A glutamine on one of the target's helices stood out at this site, offering a polar side chain among methionine and alanine neighbours. The target was the bacterial UPF0311 protein BJP65_03120, and the binder was a 66-residue minibinder. Every structure and outcome here was predicted by a model, and none was tested in the laboratory.

Target sequence: MRDPGLELLFEATGDLSAAVTIGSTPNGLERVIPIPPGGPFEGPHIRGKMVGGYDWQLTRPDGVTVIDALYLLETDDGVHLRCRNRGLRHGDPAVMQRLAAGEEVDADEYYFRCVPEFSAPAGRYGWMNDNIFVSTGARFSQSIKVRFYRLT

Starting binder: MDMELVSKFSPEKVDRVIKIVKQSKKEGMNKEDAVFNTKYLFYGTDDLDDPDFLDLVEDIAEYVNQ

Predicted complex (target, then binder):
């Protein structure tokens, strides 16, 4: 059996200024990032826009952020896809402190990885139901960028 | 801010806590959540064992949220 490879699926951008804090719960510090409509996603075989959704983020007492996002996508040809993107963001405390302070931090200095799952109707995008995907993210001062890949 | 308390820490560390708390407020956190968020960012460091550091975080959060 061969080693797995990665093929670019698409890239999407989100806006950090929309975050809403739930606050401290028994699980940790919880917040949600509403995903506004119109945000583009663009890749070699599929492109379109976000219809909406929420990114639920839990910061555990050990400093790890657990990401659980659910959103609806619309392709340029009008097909609707559900995406659930779960993952982790963490790093060395000094790095994460700089990021949280609004400083510019290279995405290679920390861990930001997710495992997205798609639901697509039968037809042109049905192959998305039969593949495993991964994603990598970068947090900037006021935005997040996420690249999605198909595991080959 | 309590400048006697502040003087116990490097200017760099004080500035880092101020920036984190200000960014937390910008992201919609109230004072109590900004304190929690700041402390979580120091998980695994000796600073969380220092009661003066815990007091510093509280003091800065109070100052920023006025």
């Amino acid at each position: 059996m061969r080693d797995p490879g990665l093929e670019l699926l698409f890239e999407a951008t989100g806006d950090l200024s929309a975050a809403v804090t739930i606050g401290s719960t028994p699980n940790g510090l919880e917040r949600v990032i509403p995903i506004p409509p119109g945000g583009p996603f663009e890749g070699p075989h599929i492109r379109g826009k976000m219809v909406g959704g929420y990114d639920w983020q839990l910061t555990r007492p050990d400093g790890v952020t657990v990401i659980d996002a659910l959103y609806l996508l619309e392709t340029d040809d009008g097909v609707h896809l559900r995406c659930r993107n779960r993952g982790l963001r963490h790093g060395d405390p000094a790095v994460m402190q700089r990021l949280a302070a609004g400083e510019e931090v290279d995405a290679d200095e920390y861990y930001f990885r997710c495992v997205p799952e798609f639901s697509a109707p039968a037809g042109r995008y049905g192959w998305m139901n039969d593949n495993i995907f991964v994603s990598t993210g970068a947090r900037f001062s006021q935005s997040i960028k996420v690249r999605f890949y198909r595991l080959t | 801010m309590d400048m006697e308390l502040v003087s116990k820490f490097s200017p760099e560390k004080v500035d880092r806590v101020i920036k984190i708390v200000k960014q937390s407020k910008k992201e919609g956190m109230n004072k109590e959540d900004a304190v929690f968020n700041t402390k979580y960012l120091f998980y695994g460091t000796d600073d969380l064992d220092d009661p003066d550091f815990l007091d510093l975080v509280e003091d800065i959060a109070e100052y920023v949220n006025q």

That glutamine was Q97. The binder's helix 2 lay against target Q97, A100 and A101, while its helix 3 reached from Q97 across to the strands bearing target L29 and T59.

The first trial made the substitution F42L in binder helix 3, where the phenylalanine rested against target Q97. It ranked worse than the start, which remained the current lead. The variant could not be placed reliably on the target, so no contacts were available to explain the loss.

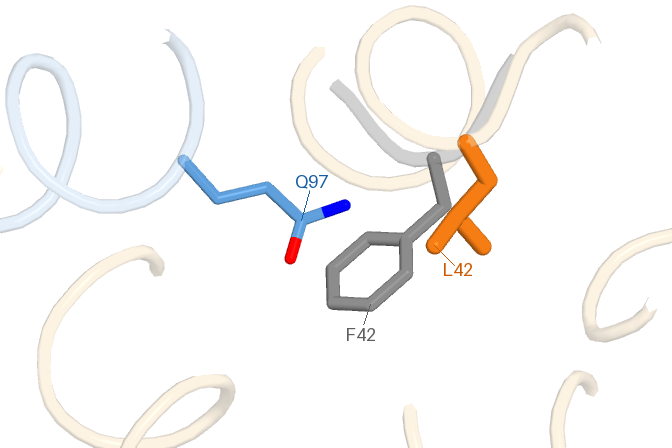
F42L beside target Q97, with the old side chain in gray, the new one in orange and target residues in blue. Only one of the repeated predictions is pictured each time, with dashes for its possible hydrogen bonds; the text counts only contacts that most of the models share.

In binder helix 2, E27L replaced a glutamate that formed salt bridges with target R31 and R139. The substitution was predicted to be harmless, but brought no gain and was not kept. The leucine's backbone hydrogen-bonded to target T21, perhaps offsetting the missing charge pairs.

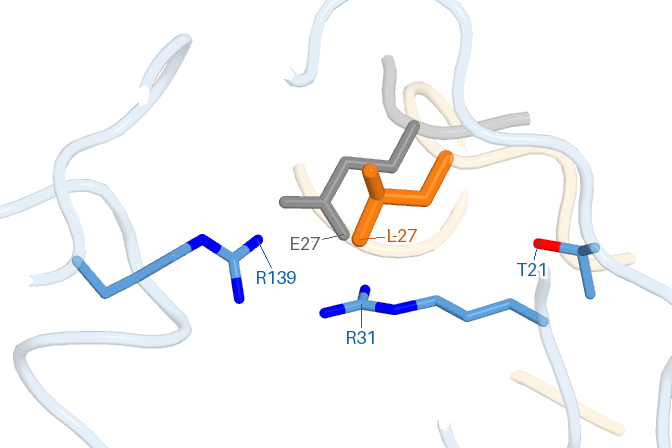
E27L with target T21, R31 and R139.

K19H exchanged a helix 2 lysine that touched target A101. The ranking hardly moved, and the lysine stayed. The variant's modelled position was uncertain, leaving the histidine's role unknown.

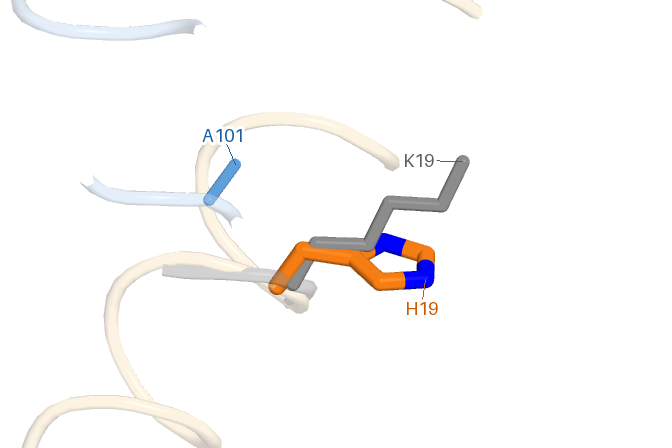
K19H with target A101.

G28T added a side chain to a binder loop glycine that only grazed target T21. The result was a predicted loss. No dependable arrangement of the complex emerged, though the loop may have needed a backbone shape that glycine adopts more easily than threonine.

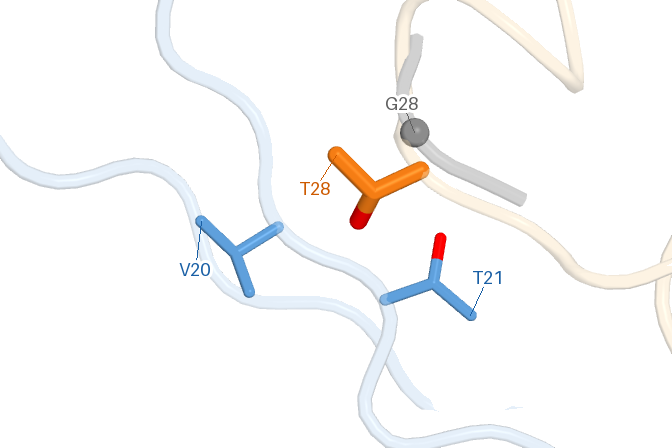
G28T with target V20 and T21.

R16I changed a helix 2 arginine that lay against target Q97 and hydrogen-bonded to it. This design ranked far better and became the current lead. The isoleucine touched target Q97 and R98, while binder K19 gained a salt bridge to target E103 and binder E27 a backbone hydrogen bond to target T21. Some contacts elsewhere lapsed, but a compact, uncharged side chain probably suited the carbon stems of Q97 and R98 better than another positive charge did.

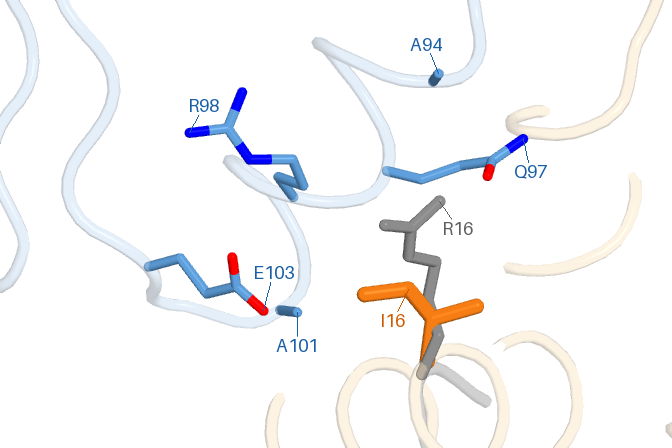
R16I with target A94, Q97, R98, A101 and E103.

Further along helix 2, Q23F replaced a glutamine that now just brushed target A100. A large predicted loss followed. The complex could not be modelled with confidence; one possibility was that the rigid ring had too little room near the end of the target helix.

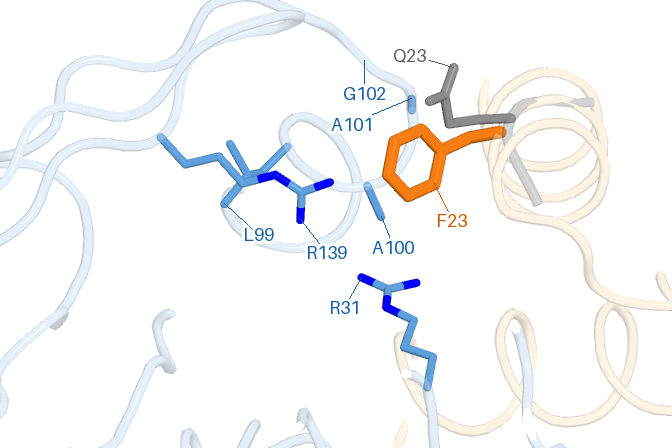
Q23F laid onto the earlier design's pose, with target R31, L99, A100, A101, G102 and R139.

L41A shortened a helix 3 leucine that contacted target M96 and A100 and made a backbone hydrogen bond to Q97. It was predicted to boost binding and joined R16I in the current lead. The alanine kept the hydrogen bond and sat against Q97 itself. Binder Q23 gained contact with target A100 and G102, and binder Y40 with target L29, suggesting that less bulk let both helices settle more snugly.

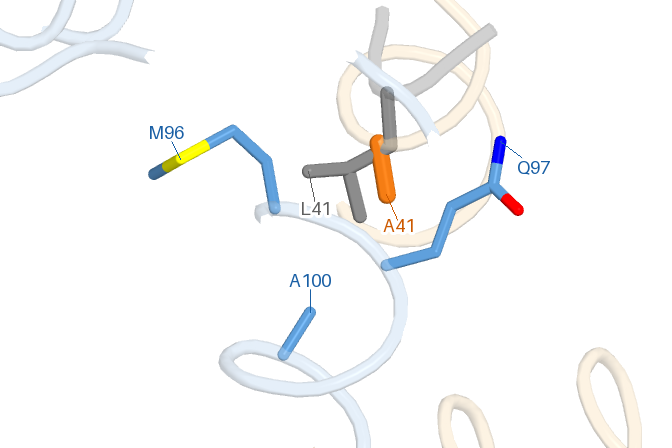
L41A with target M96, Q97 and A100.

The next trial, I16E, returned to the helix 2 isoleucine resting on target Q97. It ranked far worse than the current lead. The glutamate sat close to target E103, so repulsion between like charges probably compounded the loss of a nonpolar surface.

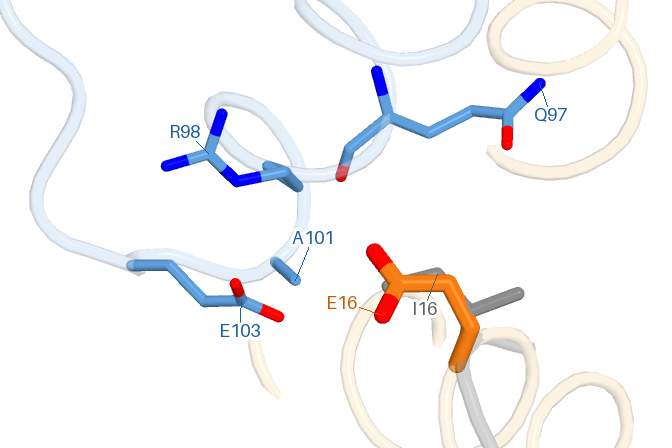
I16E with target Q97, R98, A101 and E103.

One helical turn away, I20L altered a binder isoleucine nestled among target Q97, A100 and A101. The substitution was predicted to be harmful. Leucine still reached the alanines but lost Q97, and binder Q23 slipped off A100. Since leucine and isoleucine are the same size, the position of the branch was probably what mattered.

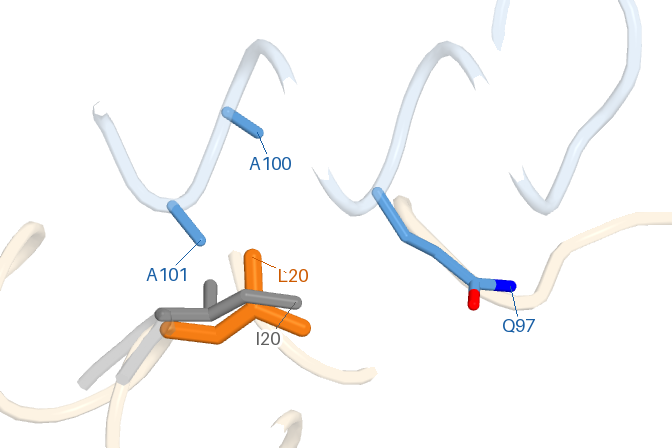
I20L with target Q97, A100 and A101.

I20Y put an aromatic ring in place of that same isoleucine, against target Q97, A100 and A101. It was predicted to diminish binding sharply. No trustworthy placement was found, but together with the leucine result this hinted at a close fit with little tolerance for a different shape.

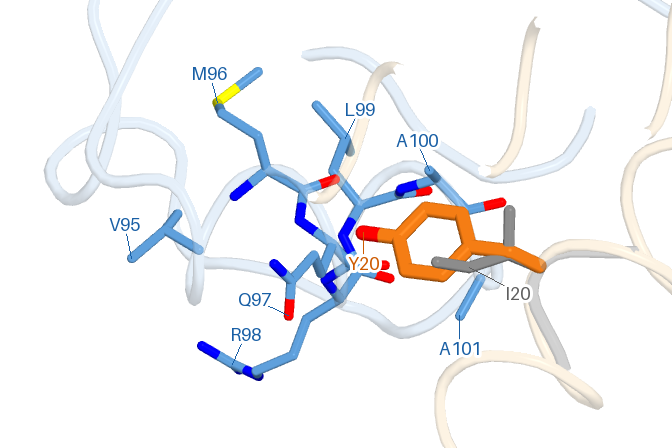
I20Y laid onto the earlier design's pose, with target residues V95 through A101.

Back in binder helix 3, F42G removed the ring that leaned on target Q97. The design ranked far worse. Glycine made only glancing contact with target P93 and Q97, so the likely cost was lost packing, perhaps along with a less stable helix.

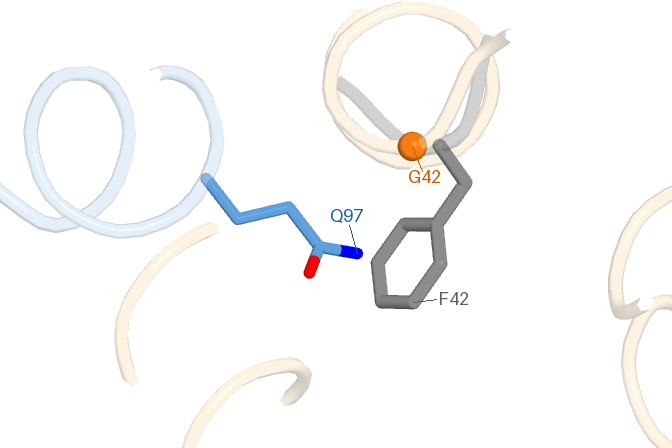
F42G with target Q97.

Y40A trimmed a helix 3 tyrosine that spread over target L29, T59, R60 and P61. This brought a predicted gain, and the substitution was carried into the current lead. The alanine only skimmed target T59 through G63, and binder Q23 lost A100, but binder F36 now reached target T59, R60 and P61. Removing one ring apparently let a neighbouring ring take over the same patch.

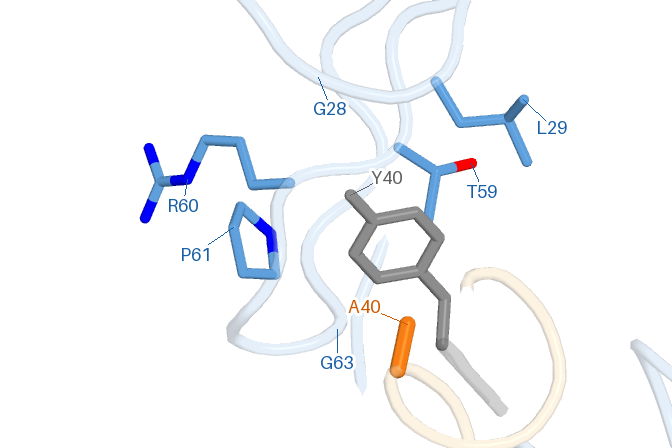
Y40A with target G28, L29, T59, R60, P61 and G63.

D33L replaced a helix 3 aspartate that, in the current lead, touched target G23 and L29 and hydrogen-bonded to S24. The variant ranked worse. Leucine touched the same residues but could not supply the hydrogen bond, and binder M29 lost contact with target T21. Either loss could have contributed.

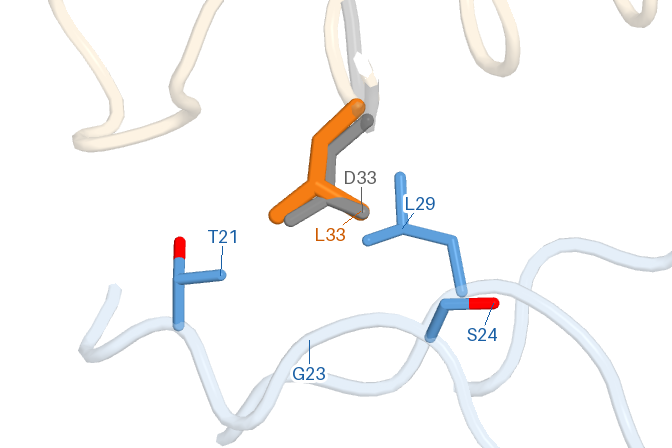
D33L with target T21, G23, S24 and L29.

F42D placed an acid where the helix 3 phenylalanine met target Q97. Predicted binding diminished. The aspartate hydrogen-bonded to Q97 and binder Q23 regained target A100, but binder A41 lost its backbone bond to Q97 and binder M29 parted from target T21. A new hydrogen bond seemed a poor trade for the ring, which had also outranked leucine and glycine.

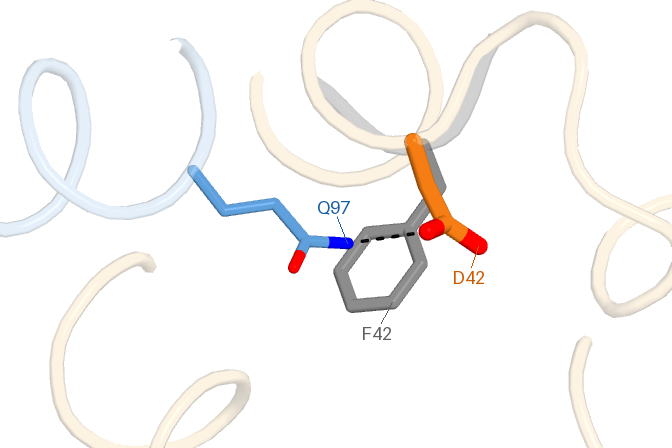
F42D with target Q97.

D33I revisited the binder aspartate that bonded to target S24 and lay against G23 and L29. Here the predicted loss was large. Isoleucine contacted only target T21, while binder M29 lost T21 and binder F36 lost target R60. Like leucine, it lacked the bond to S24, and its branch close to the backbone may have disturbed the fit further.

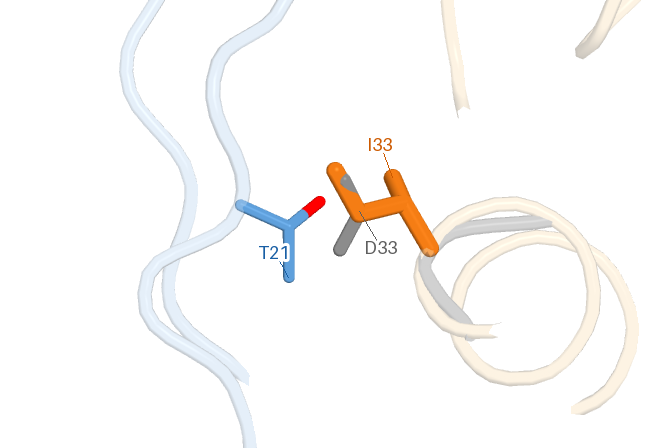
D33I with target T21, the old binder laid onto the new pose.

N37L swapped a helix 3 asparagine that touched target L29. It ranked about level with the current lead and was not adopted. Leucine kept L29 and also reached target T59, but the added contact apparently counted for little.

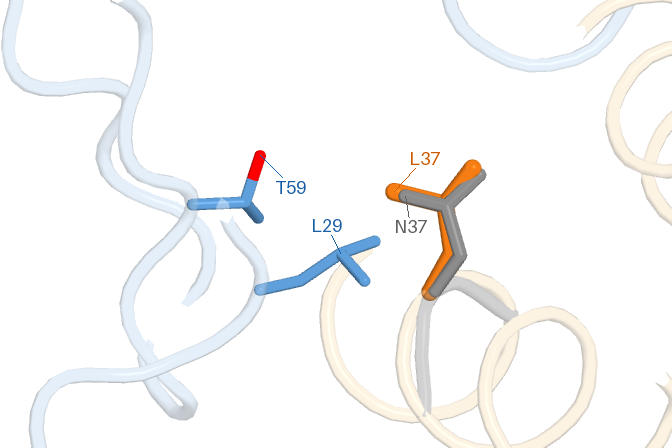
N37L with target L29 and T59.

The best design overall carried R16I, Y40A and L41A. It ranked far better than the start, and its interface was predicted with confidence.

Final binder: MDMELVSKFSPEKVDIVIKIVKQSKKEGMNKEDAVFNTKAAFYGTDDLDDPDFLDLVEDIAEYVNQ

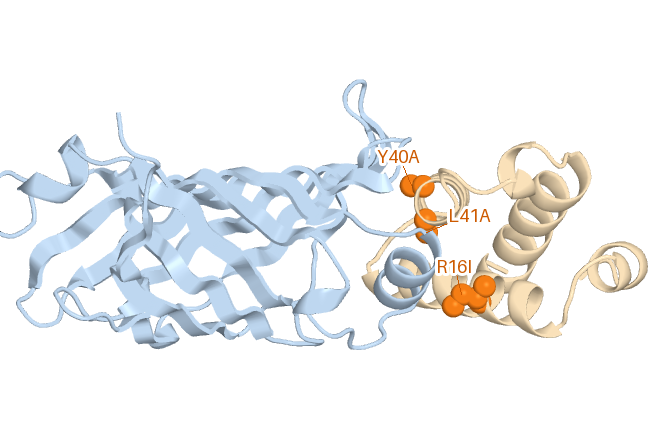
The whole final complex, with the target in pale blue, the binder in pale orange and the side chains that differ from the start as orange spheres.

Against the target helix bearing Q97, the predictions favored closely fitted nonpolar side chains on the binder. Isoleucine did much better than arginine or glutamate at position 16, and it outranked leucine and tyrosine at 20. Phenylalanine was preferred at 42, beside an alanine at 41 whose backbone bonded to Q97. Against the target strands, they favored binder D33 for its apparent role in bonding to S24, and alanine at 40, which seemed to leave room for binder F36 on target T59 through P61.

Binder positions 19, 27 and 37 each tolerated the one substitution tried. The predictions argued against an acid near target E103, aromatic bulk at binder positions 20 and 23, threonine in place of the loop glycine at 28, branched nonpolar side chains at 33, and giving up the ring at 42.